# Designing a helical minibinder against a SWIM zinc finger protein

A lone phenylalanine is the only aromatic residue in this binding site. It lies on a helix, among leucines, glycines and an aspartate, and an alanine-rich helix supplies much of the remaining surface. The target is a SWIM zinc finger protein from Desulfallas thermosapovorans, or possibly one domain of it, and the binder has 82 residues.

Target sequence: MLRRLLGKVDDGRFGRALAGMQAGWQWECKERKAGYVEGYVKHGSKQYMVVIERRGRGGTARCSCEDAVKRGVLCKHIAFAAMSELGLAAAARSAHRQLQVLGR

Starting binder: NYMREHVRIVRNIWEAGFEALAKAAPPGSPALRKFKAKFDSAMERLAEFGRNGGTKLELVDLMKEFAEAFERAKSEIKRELQ

Predicted complex (target, then binder):
Amino acid sequence: MLRRLLGKVDDGRFGRALAGMQAGWQWECKERKAGYVEGYVKHGSKQYMVVIERRGRGGTARCSCEDAVKRGVLCKHIAFAAMSELGLAAAARSAHRQLQVLGR
Amino acid sequence: NYMREHVRIVRNIWEAGFEALAKAAPPGSPALRKFKAKFDSAMERLAEFGRNGGTKLELVDLMKEFAEAFERAKSEIKRELQ
């Protein structure tokens, strides 16, 4: 579901989602069950609701952001949510956190 | 170069992970050796991607491989230190 969904995101929005991992974007999952994920993508003072649902072998997704609502596209927030649900964002944060040394 | 920034982000994540594990691991750590082999393979795949291009699904796969390998290595190194 999630990997296939990411394959449908255009290269530009995919890249912006990757940059979100470096920019400290957060994914807060509110509900996770088989074939269904719901939560919020947060950065700064903004947050956007994302829902991803299984449909057949792939998935559908929606987001509350203007890009998704007005254009009906898989936005960067959907891509970031999918990356986060695959564990990619948490792993990246963990790697950087472990490099930090207390006592600065 | 196509998706040059994307490749750089993925490489930086792998490099940060290897550096963190290398700092944490005891001398002669088998877990670090196993991770190093995966790290070297990933670097070769990213270099090839940078030269010849590829799909964003390959970058997703590299990130998933990182997530799995890094968590396993962290757990194993923790046990080596006990």

All structures and outcomes here are computed rather than measured, so real binding may differ.

The binder meets the target with helices 1 and 3. Its H6, K56 and V60 surround the phenylalanine, target F14, while its F66 and F70 lie along the alanine-rich helix. Each variant mutates the running best, initially the starting binder, and is compared with it.

## 1. I9V and A67Y

With I9V in helix 1 and A67Y in helix 3, predicted binding is greatly reduced. I9 originally packs against target L18 and Q22, and A67 just reaches target G87 and A91. The variant has no reliable pose. Valine shortens a hydrophobic contact, and tyrosine probably crowds a spot close to the target backbone; either could be responsible. Neither is kept.

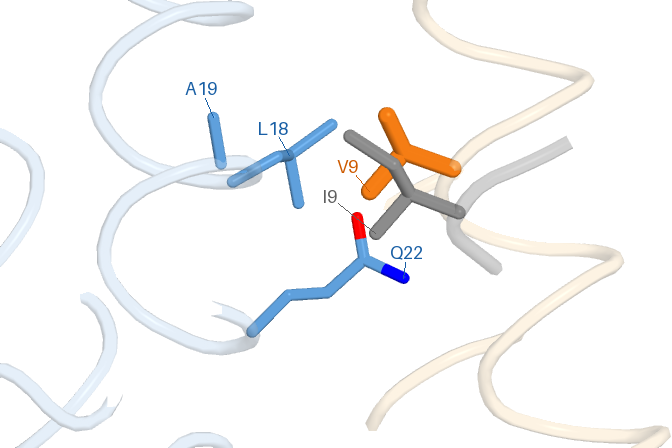
I9V near target L18, A19 and Q22, with the old side chain gray, the new one orange and target residues blue. Each close-up shows one of several predicted models, with close polar atoms joined by dashes; the description keeps to bonds found in a majority of the models.

## 2. Y2F and K56R

Y2F in helix 1, paired with K56R in helix 3, underperforms in silico. F2 rests on target D11, which Y2 only grazed. R56 retains lysine's salt bridge to target D11, packing on F14 and hydrogen bond to the V9 backbone, and it also bonds to the G7 backbone. These contacts do not explain the loss, and both mutations are dropped.

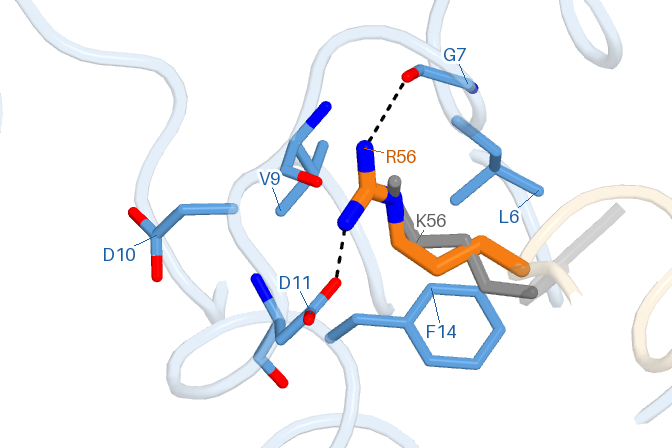
K56R beside target G7, V9, D11 and F14.

## 3. I9L and K64S

Predicted binding is essentially unchanged by I9L in helix 1 and K64S in helix 3. Leucine still covers target L18, adds A19, and trades packing on Q22 for a backbone hydrogen bond. S64, like lysine, only brushes target L88. Position 9 apparently accepts another hydrophobic side chain of the same size. The starting binder remains the running best.

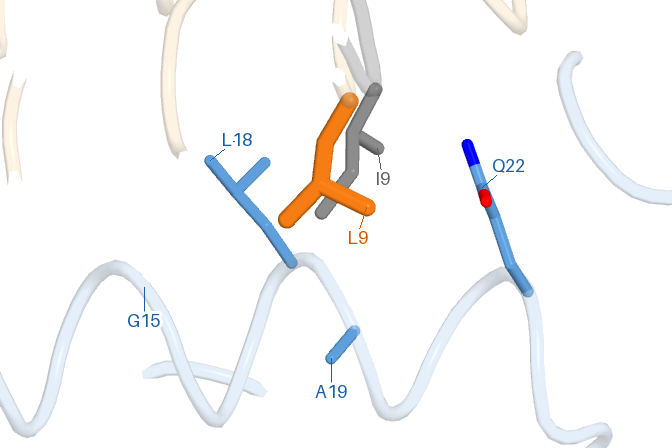
I9L against target L18, A19 and Q22.

## 4. Y2I and L59P

The variant carrying Y2I in helix 1 and L59P in helix 3 is far inferior by the score. The original residues make only marginal contact, Y2 with target D11 and L59 with target F14, yet the complex can no longer be modelled with confidence. Proline lacks a backbone NH and may distort the helix between binder K56 and V60, though isoleucine could also contribute. The pair is discarded.

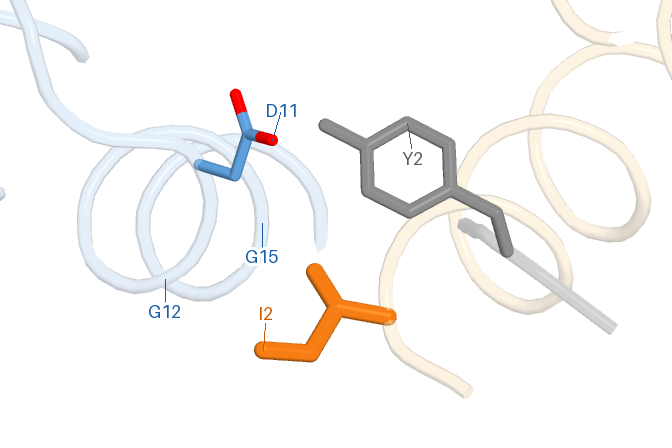
Y2I near target D11 and G12, with the variant laid onto the earlier design's pose.

## 5. E19K and E71R

E19K in helix 1 and E71R in helix 3 leave predicted affinity about level. E19 packs on target L99, which lysine scarcely reaches, and arginine loses the faint contact of E71 with target S94. Neither glutamate forms a salt bridge with the target, which may be why reversing their charges matters little. Both glutamates stay.

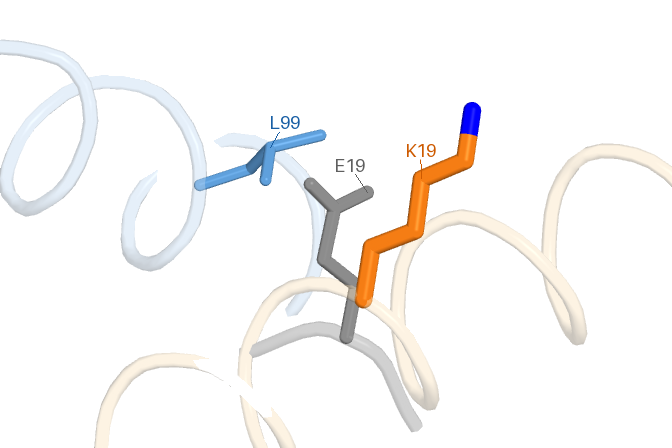
E19K next to target L99.

## 6. L57M and V60H

Predicted affinity decreases sharply with L57M and V60H, both in helix 3. In the running best, L57 lies on target R3 and G7, and V60 fits against target L6 and F14. No dependable pose emerges after the change. A larger, polar histidine seems poorly suited to that greasy patch, although its effect cannot be separated from methionine's. Neither is carried forward.

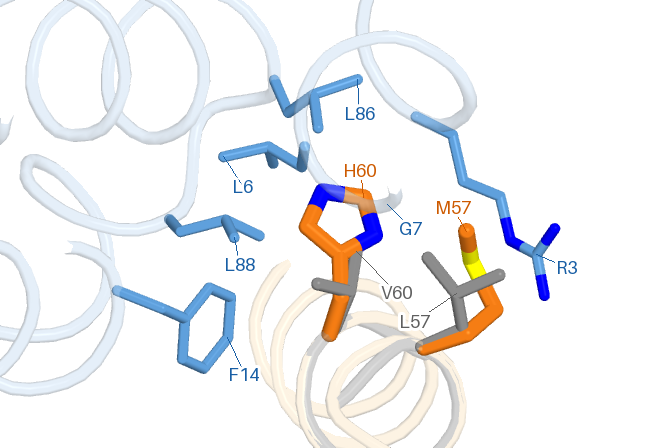
V60H and L57M near target R3, L6, G7 and F14, with the variant laid onto the earlier design's pose.

## 7. A20V

A20V, alone in helix 1, improves predicted binding. Valine meets the same target residues as alanine, Q98 and L99, but offers them more nonpolar surface. Elsewhere, binder L59 now packs on target F14 and binder M63 on target M21, suggesting that the whole binder seats more snugly. This becomes the running best.

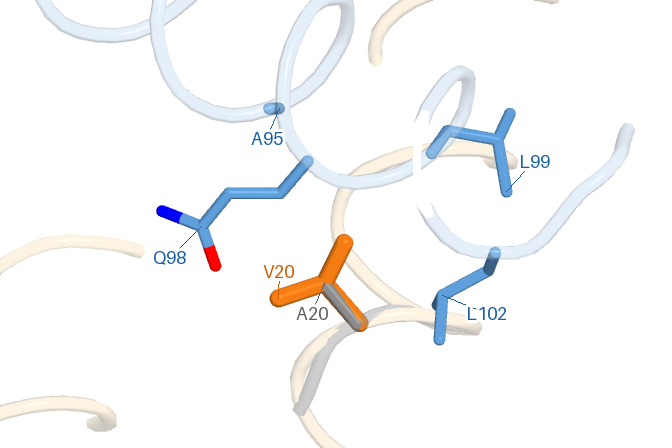
A20V against target Q98 and L99.

## 8. K74S

The helix 3 mutation K74S is inferior by the score. Lysine only skims target S94 in the running best, and serine makes no lasting contact. Reach may matter here, or serine's weaker tendency to form a helix, but so slight a contact leaves the cause uncertain. Lysine stays.

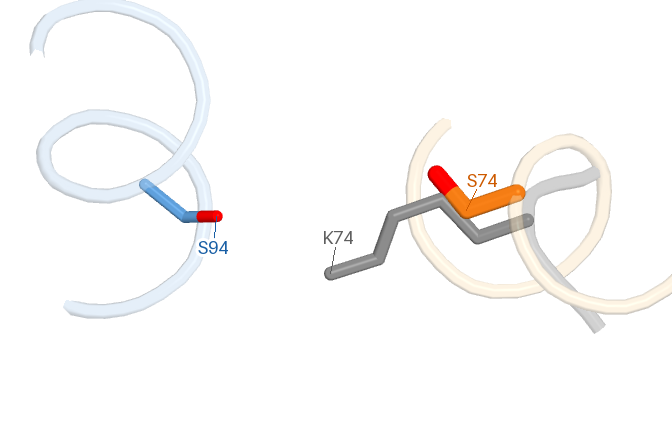
K74S near target S94.

## 9. K56Y and E71D

Together, K56Y and E71D in helix 3 underperform badly in silico. K56 lays its chain against target G7, V9, D11 and F14, bonds to the V9 backbone and forms a salt bridge with D11, whereas E71 hardly reaches target A91. The variant's placement is uncertain. An uncharged, rigid tyrosine cannot replace that salt bridge, making it the likelier cause. Both mutations are rejected.

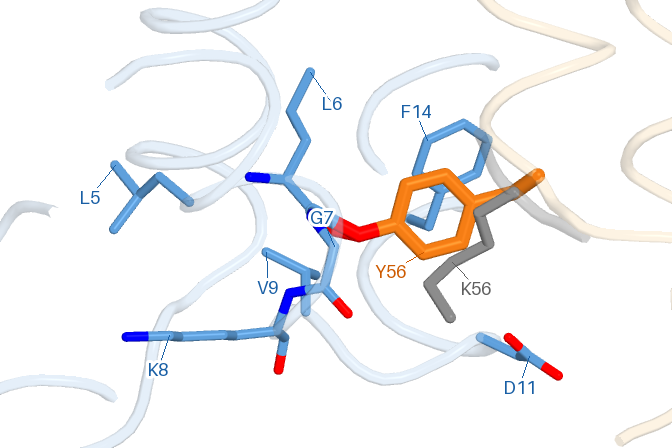
K56Y among target G7, V9, D11 and F14.

## 10. V10L and E15R

With V10L and E15R in helix 1, predicted affinity decreases. Leucine packs on target L18, which valine merely grazed, and binder M63 gains target L18 and M83. Position 15 has no stable target contact with either residue. The contacts offer no reason for the decline, showing that added packing need not improve a design. The running best stands.

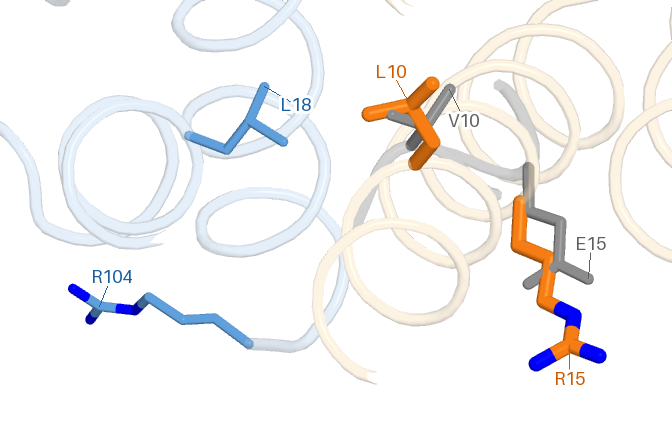
V10L and E15R, with target L18 and R104.

## 11. M63F

M63F in helix 3 reduces predicted binding by a large margin. Methionine nestles against target M21 and L88, but with phenylalanine no credible pose is found. Both side chains are hydrophobic, so shape is the probable problem: a flexible chain can follow a space that a broad, rigid ring cannot. Methionine is retained.

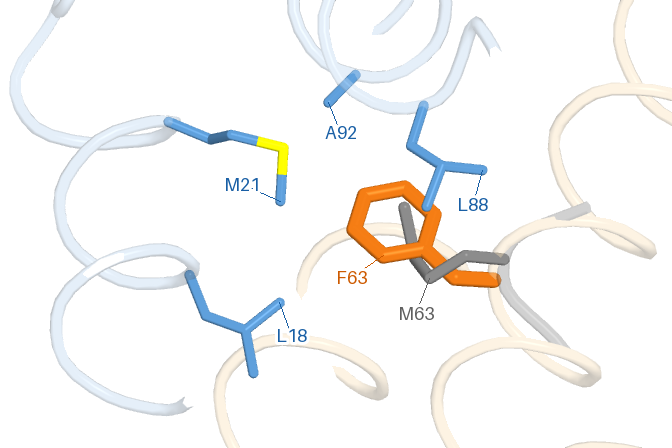
M63F among target L18, M21, L88 and A92.

## 12. F66S and F70Y

Combining F66S and F70Y in helix 3 gives a far inferior score. Before the change, F66 covers target A91 and A95, and F70 also rests on A95. Afterwards, the binder cannot be placed reliably. Serine removes a large nonpolar surface from the alanines and plausibly does more harm than tyrosine's added hydroxyl, but the two are not tested apart. Neither is kept.

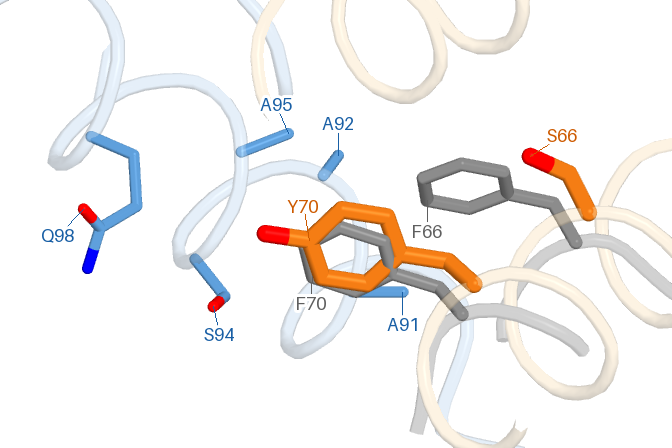
F70Y and F66S along target A91, S94, A95 and Q98.

## 13. Y2H and K74E

Y2H in helix 1 and K74E in helix 3 strongly outperform the running best in silico. Y2, by now hydrogen bonded to target D11, gives way to a histidine that packs on D11 and G12. E74 accepts a hydrogen bond from target Q98, where lysine only skimmed S94.

Binder H6 also gains packing on target D11, while binder K56 and K64 bond to the backbones of target G7 and L86, respectively. Binder M3 loses target D11, and L59 loses target F14. The interface seems to resettle, and the credit belongs to the pair, which joins the running best.

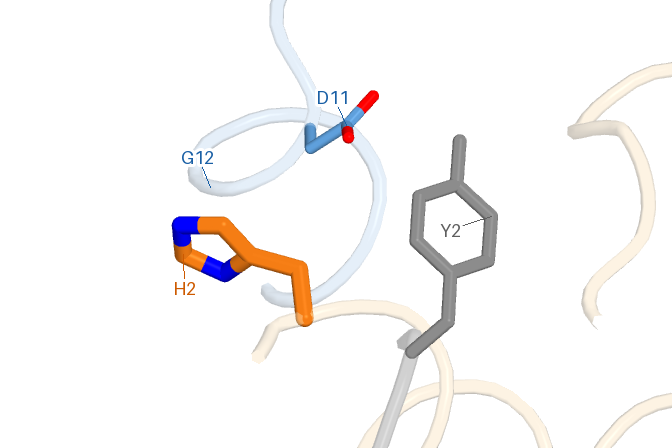
Y2H beside target D11 and G12, with the old binder laid onto the new pose.

## 14. F70P

Predicted affinity increases with F70P in helix 3. Phenylalanine spans target A91 and A95, while proline touches only A91. Binder I9, M63 and E74 gain contacts with target Q22, L18 and S94, respectively. Binder H6 and K64 lose their bonds to the target backbone, and E19 leaves target L99.

Proline usually strains a helix, so the gain may come from removing a bulky ring and letting the binder shift. The mutation is carried forward.

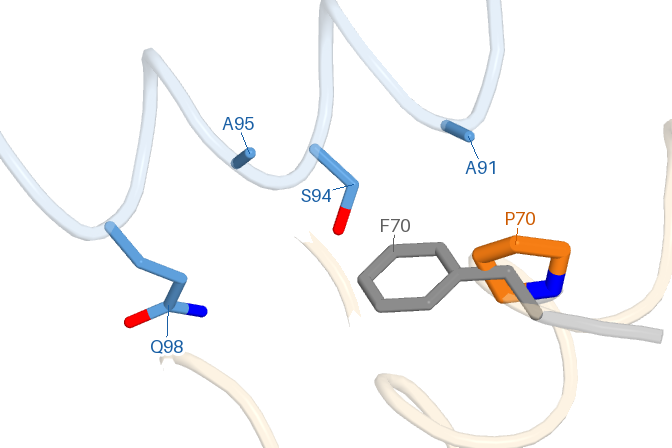
F70P facing target A91 and A95.

## 15. H2K and A16P

H2K and A16P, both in helix 1, score about the same as the running best. Lysine packs on target D11 as histidine does, without forming a salt bridge, and proline gives up alanine's faint contact with target A95. Binder I9 loses target Q22, and E74 loses its bond to target Q98. Histidine thus appears replaceable at position 2, but neither mutation is adopted.

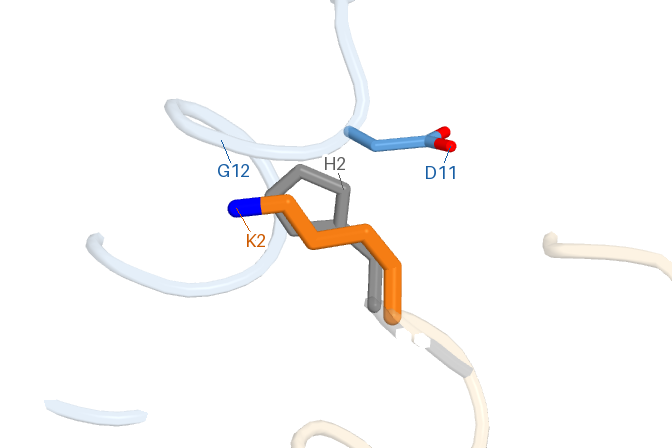
H2K beside target D11 and G12.

## 16. A67S and P70H

The variant with A67S and P70H in helix 3 is superior by the score. A67 only brushes target G87, A90 and A91, whereas serine hydrogen bonds to the backbone of G87 and L88 and packs on L88. Histidine extends proline's contact with target A91 to A90 and S94. Binder K64 regains its bond to the target L86 backbone, V20 exchanges target Q98 for S94, and E74 releases Q98.

A small hydroxyl suits exposed backbone, and histidine may restore a regular helix with a ring smaller than phenylalanine's. Either could drive the gain, and both enter the running best.

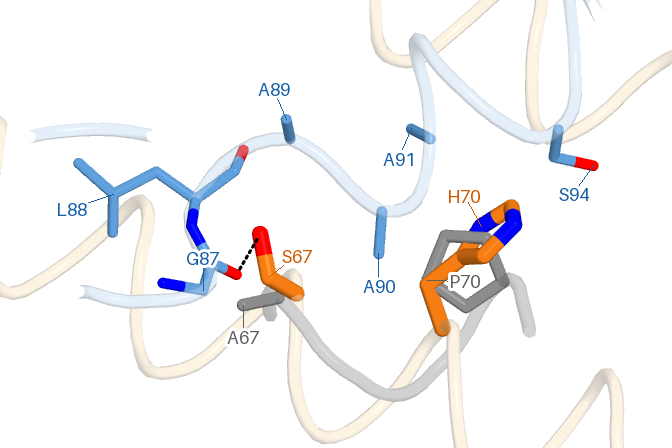
A67S and P70H along target G87, L88, A90, A91 and S94.

## 17. E71Q and L81K

Predicted binding holds steady with E71Q and L81K in helix 3. Glutamine packs on target A90 just as glutamate does, suggesting that this contact needs no charge. Lysine forfeits only a glancing contact between L81 and target V101. Neither mutation is kept.

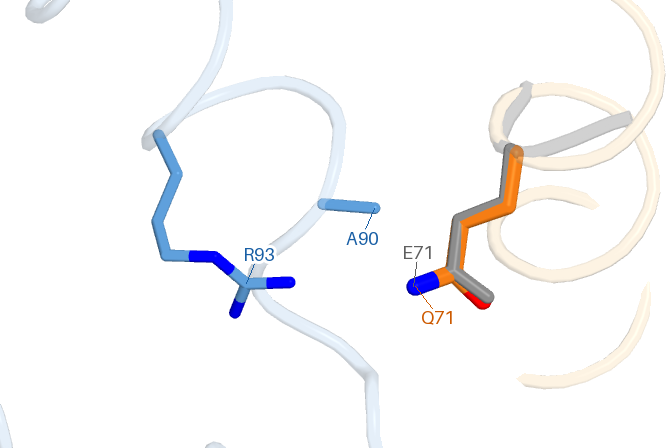
E71Q near target A90 and R93.

## What this target wants from a binder

The best design is variant 16, which carries Y2H, A20V, A67S, F70H and K74E. It far outperforms the starting binder in silico, and its interface is predicted with confidence.

Final binder: NHMREHVRIVRNIWEAGFEVLAKAAPPGSPALRKFKAKFDSAMERLAEFGRNGGTKLELVDLMKEFSEAHERAESEIKRELQ

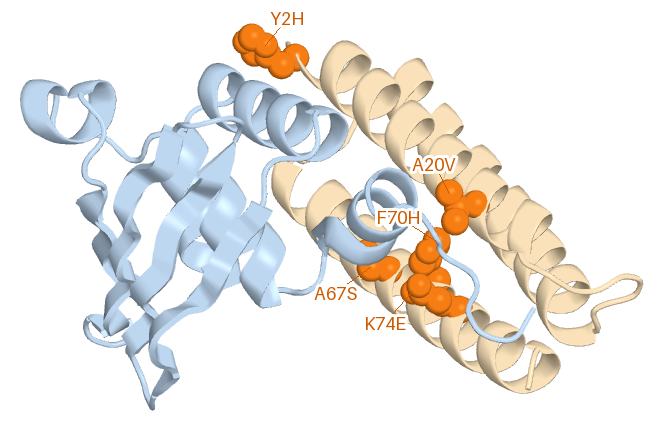
The whole final complex, with the target pale blue, the binder pale orange and side chains that differ from the start as orange spheres.

The predictions favor a close-fitting hydrophobic center. Binder H6 and V60 cover target F14, while I9, V10, I13 and M63 pack across target L18, M21 and A92 between them. Position 63 prefers flexible methionine to phenylalanine, position 9 appears to accept isoleucine or leucine, and valine beats alanine at position 20, against target L99.

Around that center, the favored designs use polar side chains: K56 for target D11 and the nearby backbone, D61 for target R3, and K64 and S67 for the backbone from target L86 to L88. Proline outperforms phenylalanine at position 70, and histidine with S67 does better still. H2 and E74 are favored as a pair, while charge at positions 19 and 71 seems to matter little.

The predictions argue against phenylalanine at 63 and serine at 74, each tested alone. Tyrosine at 56 or 67, histidine at 60, proline at 59 and serine at 66 also look risky, although each is seen only alongside another mutation.